Engineer: The target is the cyanobacterial endoribonuclease YoeB: MPKGKKRKNKKQPPSSESNQPSSYSLAPVFHEQFKEDLRWWAANNQKIYDKVFDLIEDILDGDPFTGKGHPEPLKYMNYSGVWSRRIDQEHRIVYRVHNQKIHFLQGRYHY

The starting binder is a nanobody: QVQLVESGGGLVQPGRSLRLSCAASGYTISREMMAWYRQAPGKQRELVASILVGGITFYADSVKGRFTISRDNGKNTVYLQMNSLKPEDTAVYYCNVVLRDYWGQGTQVTVSS

Predicted complex (target, then binder):
Amino acid sequence: MPKGKKRKNKKQPPSSESNQPSSYSLAPVFHEQFKEDLRWWAANNQKIYDKVFDLIEDILDGDPFTGKGHPEPLKYMNYSGVWSRRIDQEHRIVYRVHNQKIHFLQGRYHY
Amino acid sequence: QVQLVESGGGLVQPGRSLRLSCAASGYTISREMMAWYRQAPGKQRELVASILVGGITFYADSVKGRFTISRDNGKNTVYLQMNSLKPEDTAVYYCNVVLRDYWGQGTQVTVSS
Repeated sequence: MPKGKKRKNKKQPPSSESNQPSSYSLAPVFHEQFKEDLRWWAANNQKIYDKVFDLIEDILDGDPFTGKGHPEPLKYMNYSGVWSRRIDQEHRIVYRVHNQKIHFLQGRYHY
Repeated sequence: QVQLVESGGGLVQPGRSLRLSCAASGYTISREMMAWYRQAPGKQRELVASILVGGITFYADSVKGRFTISRDNGKNTVYLQMNSLKPEDTAVYYCNVVLRDYWGQGTQVTVSS
């Protein structure tokens, strides 16, 4: 069951009966490109750095498929479970929900 | 100069508790992803717990329900509360700033009768 200690209005399309408890969240995996992107934001734009972490935590805090930043699936990647969240006009977070983990792949530029 | 100084380790009996502290100086950690790792003799260093900027936490399966990571940004310090300690928790515990790969020198925790 969907519980929500966090996401109150999640209603994502792919499934409807995952049914998980309140502090239930998938473990993050931060890939090296994503960490490099975060370091770049930390050095070059603190406001975007803070927004990227707000989005990371929104993704991790409940339903990774709904929430802030206009979640959208990425179909050109040839992998299932790849999604984006909008940072601004130019930049996106790209992440993949796979094998009970959330892989953060990229946090700079648009796809 | 960035320093992370772990403290609070020691020798304790099984079932007891310890609270580790990691005080950072020369670097503000309030907007950093922080982690505790441990390394027992002859074993690889392993992730124990992590805490993200907004307070979301993750734990190794071996410590879930017994350990709690937290932080006090006003003191620039991260904590690891370790309850119900077992001999298998014996290790040197290290504090880490994940994105910068900054490490402390470690504090020894020994759980033995």

Which site are we looking at?

Analyst: A mostly helical surface running from the target's Lys35 to Asp61, with Pro28 and Phe30 on a strand and Ser25 in a loop. The structures and binding outcomes here all come from computation, and none is measured. Numbering is sequential along each chain, without an antibody scheme. The starting design, our first incumbent, has no dependable placement on the target, so it has no contacts to cite.

Engineer: The first step is F58A, in the binder's CDR2. What does it do to binding?

Analyst: It is predicted to weaken it. Alanine removes the aromatic ring, but neither version has a reliable pose, so contacts can't explain the loss.

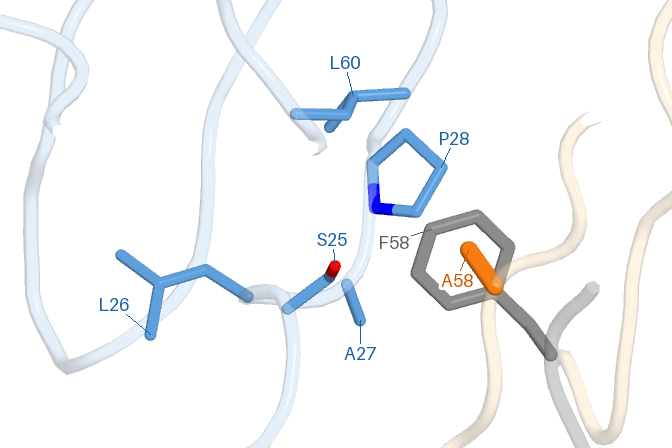
F58A near the target's Ala27, Pro28 and Leu60, with the old side chain gray, the new one orange and target residues blue. Here and below, any dashes link polar atoms that lie close in one sampled model; only those that persist from model to model count as bonds in the text.

Engineer: R31D reverses a charge in CDR1. Is my colleague right that it binds more poorly than the incumbent?

Analyst: Yes, according to the prediction. The pose stays uncertain, though an added acid could be unwelcome near the site's own acidic residues.

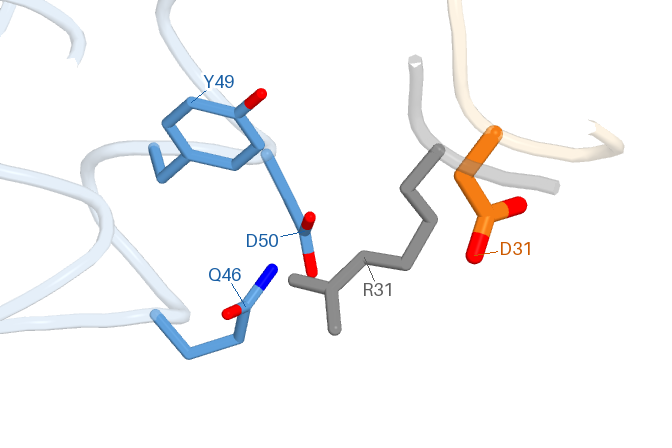
R31D with the target's Gln46, Tyr49 and Asp50.

Engineer: How is binding affected by L99Y, in CDR3?

Analyst: Negatively, in the model. The larger, aromatic side chain brings no settled placement, and the cause is unclear.

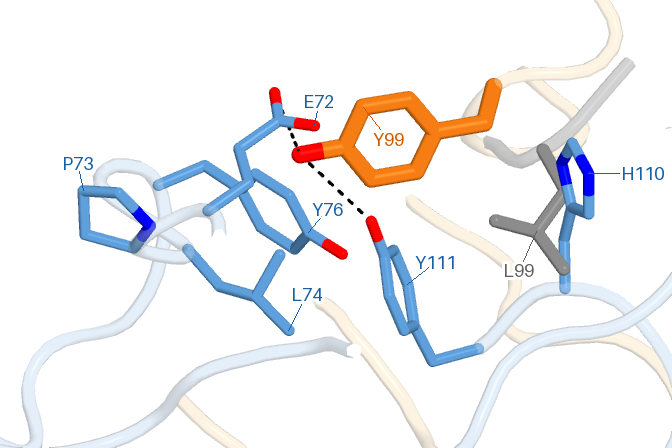
L99Y with the old binder laid onto the new pose, near the target's Leu74, Tyr76 and Tyr111.

Engineer: Does R31T do anything to binding at all?

Analyst: Yes, predicted binding weakens, again without a trustworthy pose. Both a neutral and an acidic replacement fall short, which hints that the arginine itself is useful.

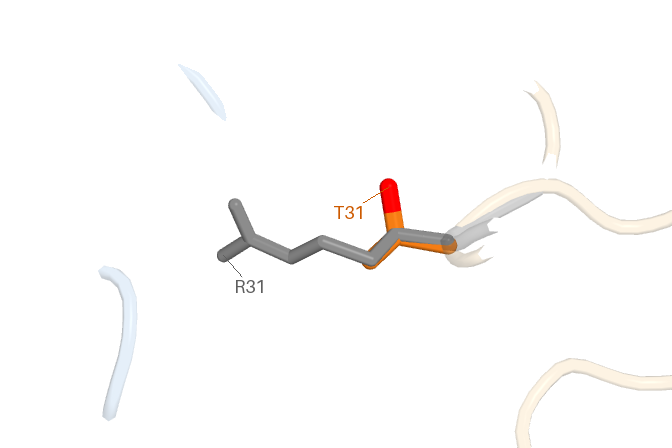
R31T with the old binder laid onto the new pose and no target residue close enough to draw.

Engineer: Could R100D, in CDR3, cost the binder some grip?

Analyst: Yes, the computed grip loosens. This also trades a positive charge for a negative one, but with no firm placement I can't name a partner. The starting design remains the incumbent.

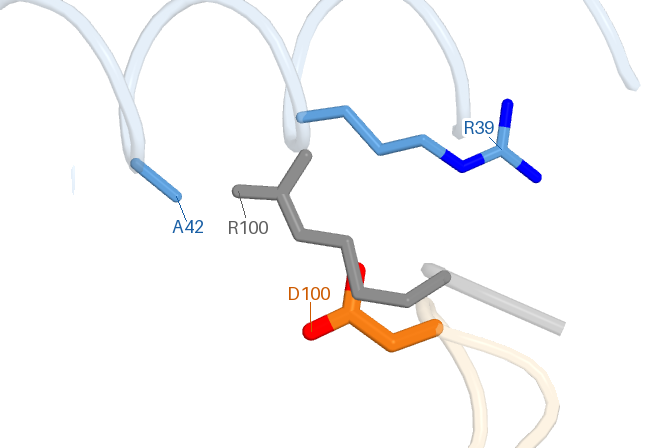
R100D with the target's Arg39 and Ala42.

Engineer: G54H adds a side chain where CDR2 has none. What does that do?

Analyst: It greatly strengthens predicted binding, and the binder now takes a confident pose. His54 lies against the target's Asp50, Phe53, Asp54 and Glu57, hydrogen-bonding to Asp54 and, through its backbone, to Glu57. Its ring offers both a flat surface and polar nitrogens, which probably suits this mix of aromatic and acidic residues. G54H is carried forward.

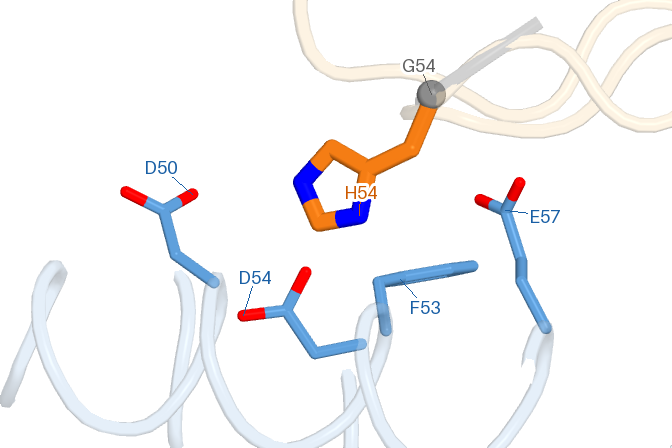
G54H with the old binder laid onto the new pose, beside the target's Asp50, Phe53, Asp54 and Glu57.

Engineer: In this incumbent, CDR2's Leu52 rests against the target's Phe53 and Glu57. Does L52V bind more poorly, as my colleague thinks?

Analyst: Yes, far more poorly in the prediction, and the pose is no longer reliable. Valine is shorter and branches right beside the backbone, so it may not reach the same surface.

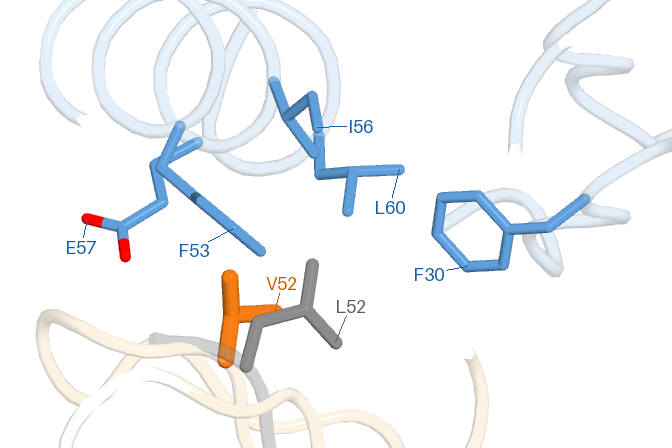
L52V with the target's Phe30, Phe53, Glu57 and Leu60.

Engineer: The binder's Glu32, in CDR1, only grazes the target's Tyr49. How does E32R affect binding?

Analyst: Very negatively, by the model's account, leaving no dependable pose. So faint a contact doesn't explain that. Arginine's length or opposite charge might disturb the loop.

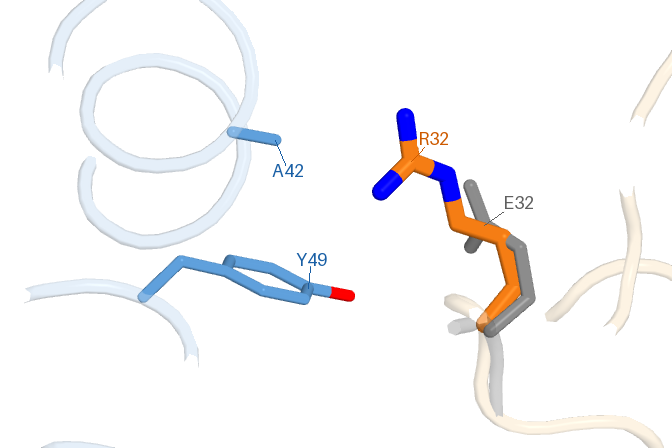
E32R laid onto the earlier design's pose, near the target's Ala42 and Tyr49.

Engineer: L52I swaps that leucine against Phe53 and Glu57 for its isomer. Does it do anything?

Analyst: Yes, predicted binding falls sharply and the placement becomes uncertain. Size is unchanged, so shape is the likely issue: like valine, isoleucine branches at its first side-chain carbon.

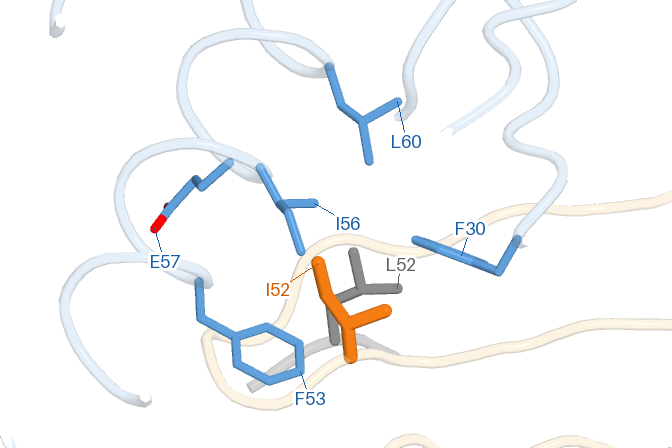
L52I with the target's Phe30, Phe53, Glu57 and Leu60.

Engineer: Could L52Y, putting a ring at that same contact, cost some grip?

Analyst: Yes, the modelled grip loosens, though less than with valine or isoleucine. Tyr52 keeps both partners and also reaches the target's Phe30 and Leu60, but the binder's Gly55 loses its backbone hydrogen bond to Glu57. The ring may nudge the loop out of place, at a cost the extra contacts don't repay.

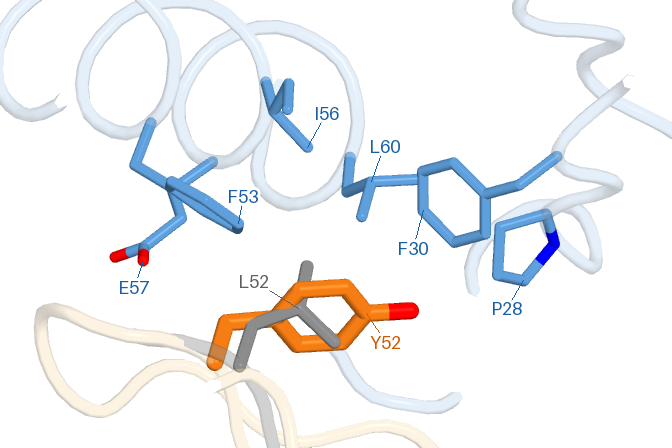
L52Y with the target's Phe30, Phe53, Glu57 and Leu60.

Engineer: The binder's Phe58 sits against the target's Ala27 and Pro28. What does F58R do?

Analyst: It severely weakens computed binding, and no convincing pose remains. Those nonpolar side chains presumably offer little to a charged group.

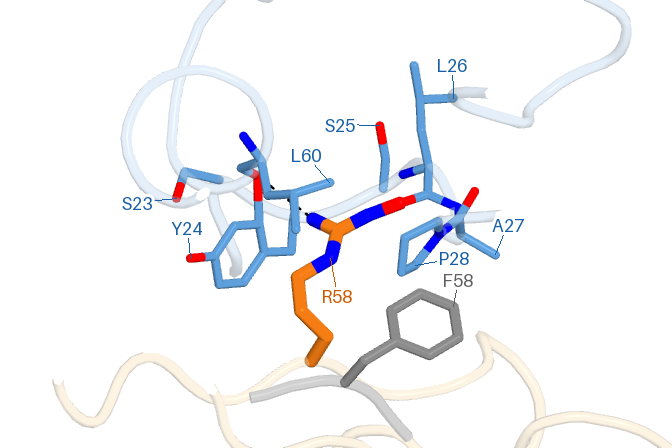
F58R with the target's Ser25, Ala27, Pro28 and Leu60.

Engineer: CDR2's Val53 touches the target's Tyr49 and Phe53, and its backbone hydrogen-bonds to Glu57. My colleague expects V53F to bind more poorly. Do you agree?

Analyst: Yes, the predicted loss is large, with no settled placement. A third ring may simply not fit beside those two.

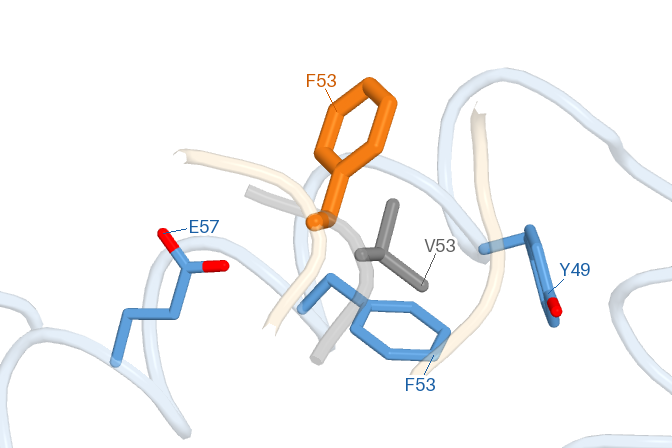
V53F with the target's Tyr49, Phe53 and Glu57.

Engineer: The binder's His54 contacts Asp50, Phe53, Asp54 and Glu57. How is binding affected by H54S?

Analyst: It drops steeply in the model, and the pose becomes doubtful. Serine can hydrogen-bond but, like the original glycine, probably lacks the reach and surface to span those target residues.

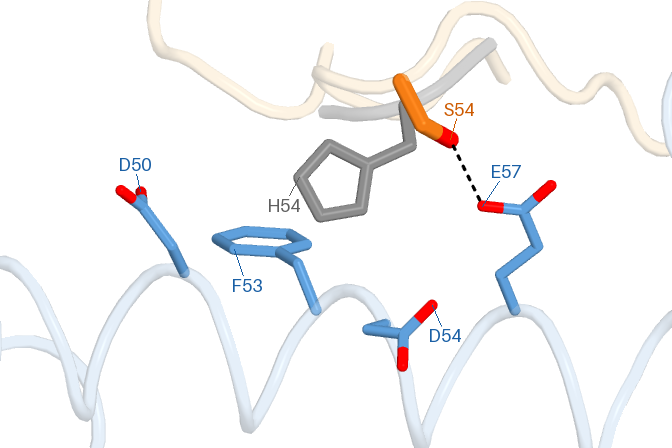
H54S with the target's Asp50, Phe53, Asp54 and Glu57.

Engineer: Does V53A, trimming the valine that meets Tyr49 and Phe53, change anything?

Analyst: Yes, binding is predicted to be much weaker, without a reliable pose. Alanine is too small and phenylalanine too large, I infer, for a snug space that valine fills.

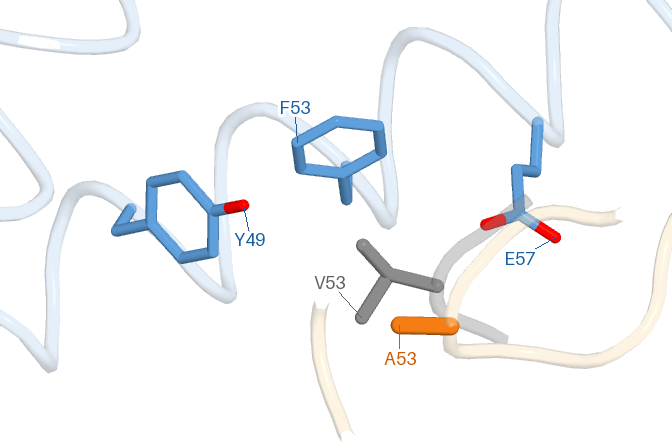
V53A laid onto the earlier design's pose, with the target's Tyr49, Phe53 and Glu57.

Engineer: Thr57, in CDR2, has no lasting contact with the target. Could T57F cost any grip?

Analyst: Yes, a great deal in the prediction, along with confidence in the pose. Contacts don't account for this, though threonine may help support the loop's shape.

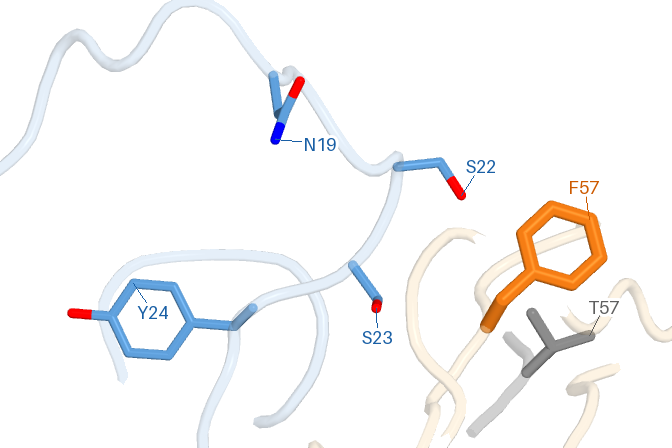
T57F with the target's Asn19, Ser22, Ser23 and Tyr24.

Engineer: Its neighbor Ile56 leans on the target's Glu57 and Asp61, with a backbone hydrogen bond to Glu57. What does I56L do?

Analyst: It strengthens predicted binding. Leu56 keeps all of that and adds the target's Leu60, while the binder's Arg31 gains contact with Gln46. Moving the branch outward probably brings the side chain within reach of that hydrophobic partner. The incumbent now carries G54H/I56L.

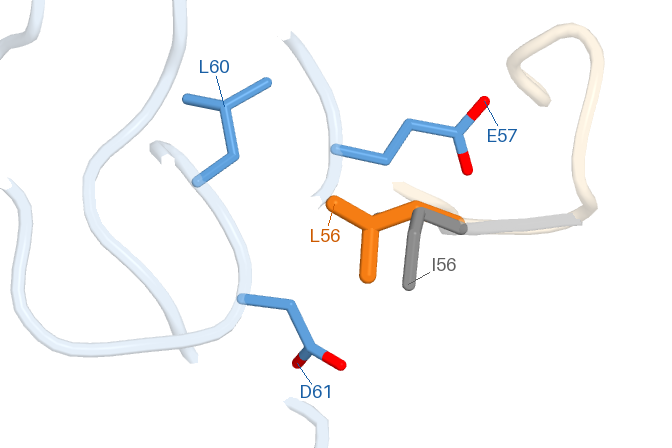
I56L with the target's Glu57, Leu60 and Asp61.

Engineer: Here the binder's Leu52 touches only Glu57. Is my colleague right to think L52E binds more poorly?

Analyst: Yes, much more poorly in the model, and the placement is lost. A carboxylate beside the target's Glu57 would be expected to repel it, and it also replaces a hydrophobic surface.

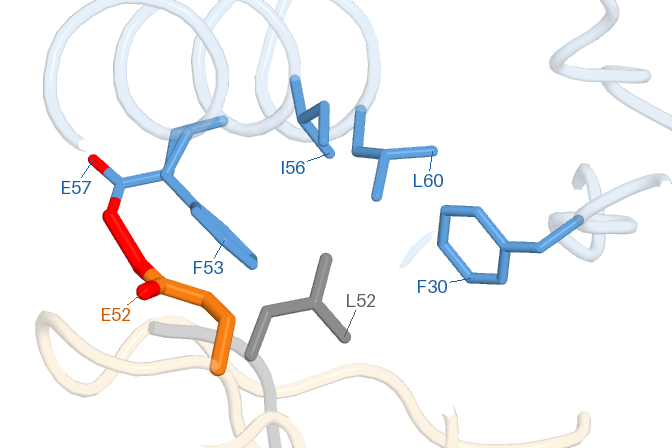
L52E with the target's Phe30, Phe53, Glu57 and Leu60.

Engineer: CDR3's Leu99 contacts the target's Lys35, Leu38 and Tyr49, and its backbone hydrogen-bonds to Arg39. How does L99V affect binding?

Analyst: It doesn't really, as far as the prediction goes. Val99 keeps Leu38 and the hydrogen bond, and trades Lys35 and Tyr49 for contact with Arg39. The binder's Leu52 regains Phe53, and its Asp101 forms a salt bridge with Lys35 but comes near the target's like-charged Glu32. These changes seem to cancel, and the incumbent keeps Leu99.

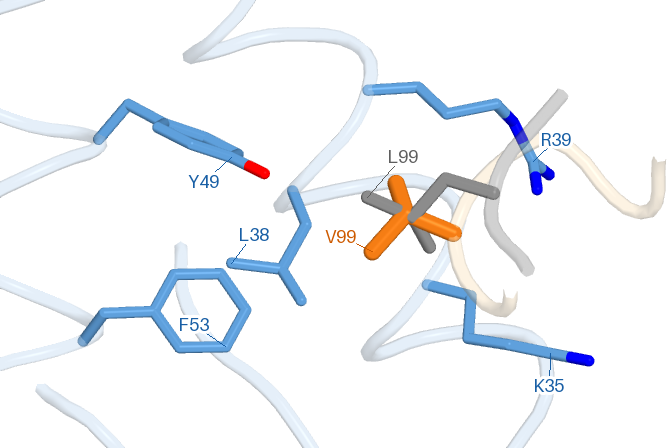
L99V with the target's Lys35, Leu38, Arg39 and Tyr49.

Engineer: The binder's Phe58 now lies against Ala27, Pro28 and Leu60. Does F58L do anything to binding?

Analyst: Yes, it improves predicted binding and becomes the incumbent. Leu58 touches only the target's Pro28, while the binder's Leu52 regains contact with Phe53. A smaller side chain that is still substantially hydrophobic may let CDR2 settle better, whereas alanine may offer too little and arginine brings a charge.

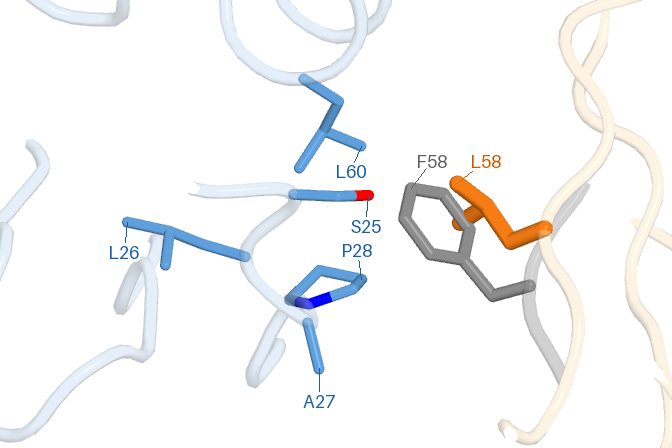
F58L with the target's Ala27, Pro28 and Leu60.

Engineer: Which design comes out best overall?

Analyst: G54H/I56L/F58L, which has a confident modelled interface and is predicted to bind far better than the start: QVQLVESGGGLVQPGRSLRLSCAASGYTISREMMAWYRQAPGKQRELVASILVHGLTLYADSVKGRFTISRDNGKNTVYLQMNSLKPEDTAVYYCNVVLRDYWGQGTQVTVSS

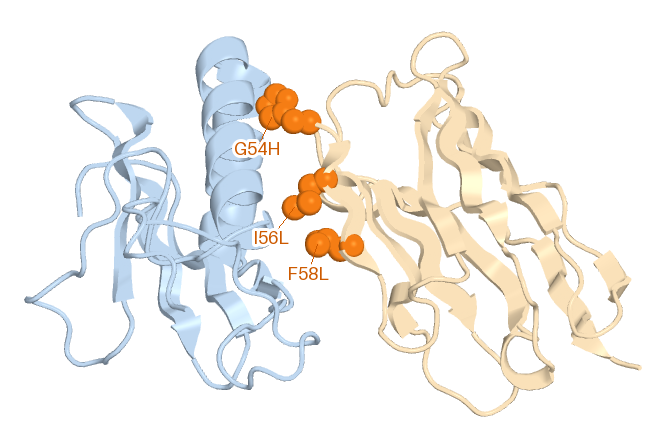
The final complex, with the target pale blue, the binder pale orange and the side chains that differ from the start as orange spheres.

Engineer: So what does this target want from a binder?

Analyst: The predictions favor a closely fitted CDR2 against the helix bearing the target's Phe53 and Glu57. The binder's backbone from Val53 through Leu56 hydrogen-bonds to Glu57. Histidine at binder position 54 matters most, spanning Phe53 and the surrounding acids and, in the final model, hydrogen-bonding to the backbone of Asp50. Around it, medium-sized aliphatic side chains do best: leucine at 52 against Phe53 and Glu57, valine at 53 against Tyr49 and Phe53, leucine at 56 reaching Leu60, and leucine at 58 on Pro28.

In CDR1, Arg31 forms a salt bridge with the target's Asp50 and a backbone hydrogen bond to Tyr49, while Met33 meets Phe30 and Phe53, though no step tests it. In CDR3, position 99 takes leucine or valine against the target's Leu38, with a backbone hydrogen bond to Arg39.

On the binder, the predictions argue against early branching, a ring or an acid at 52, a much larger or smaller residue at 53, a tiny one at 54, and alanine or arginine at 58. They also favor keeping Arg31 and Arg100 and avoiding tyrosine at 99, although that evidence comes from designs with uncertain poses. Glu32 and Thr57 are best left alone on this evidence, since the replacements tried there are costly even though both barely engage the target, if at all.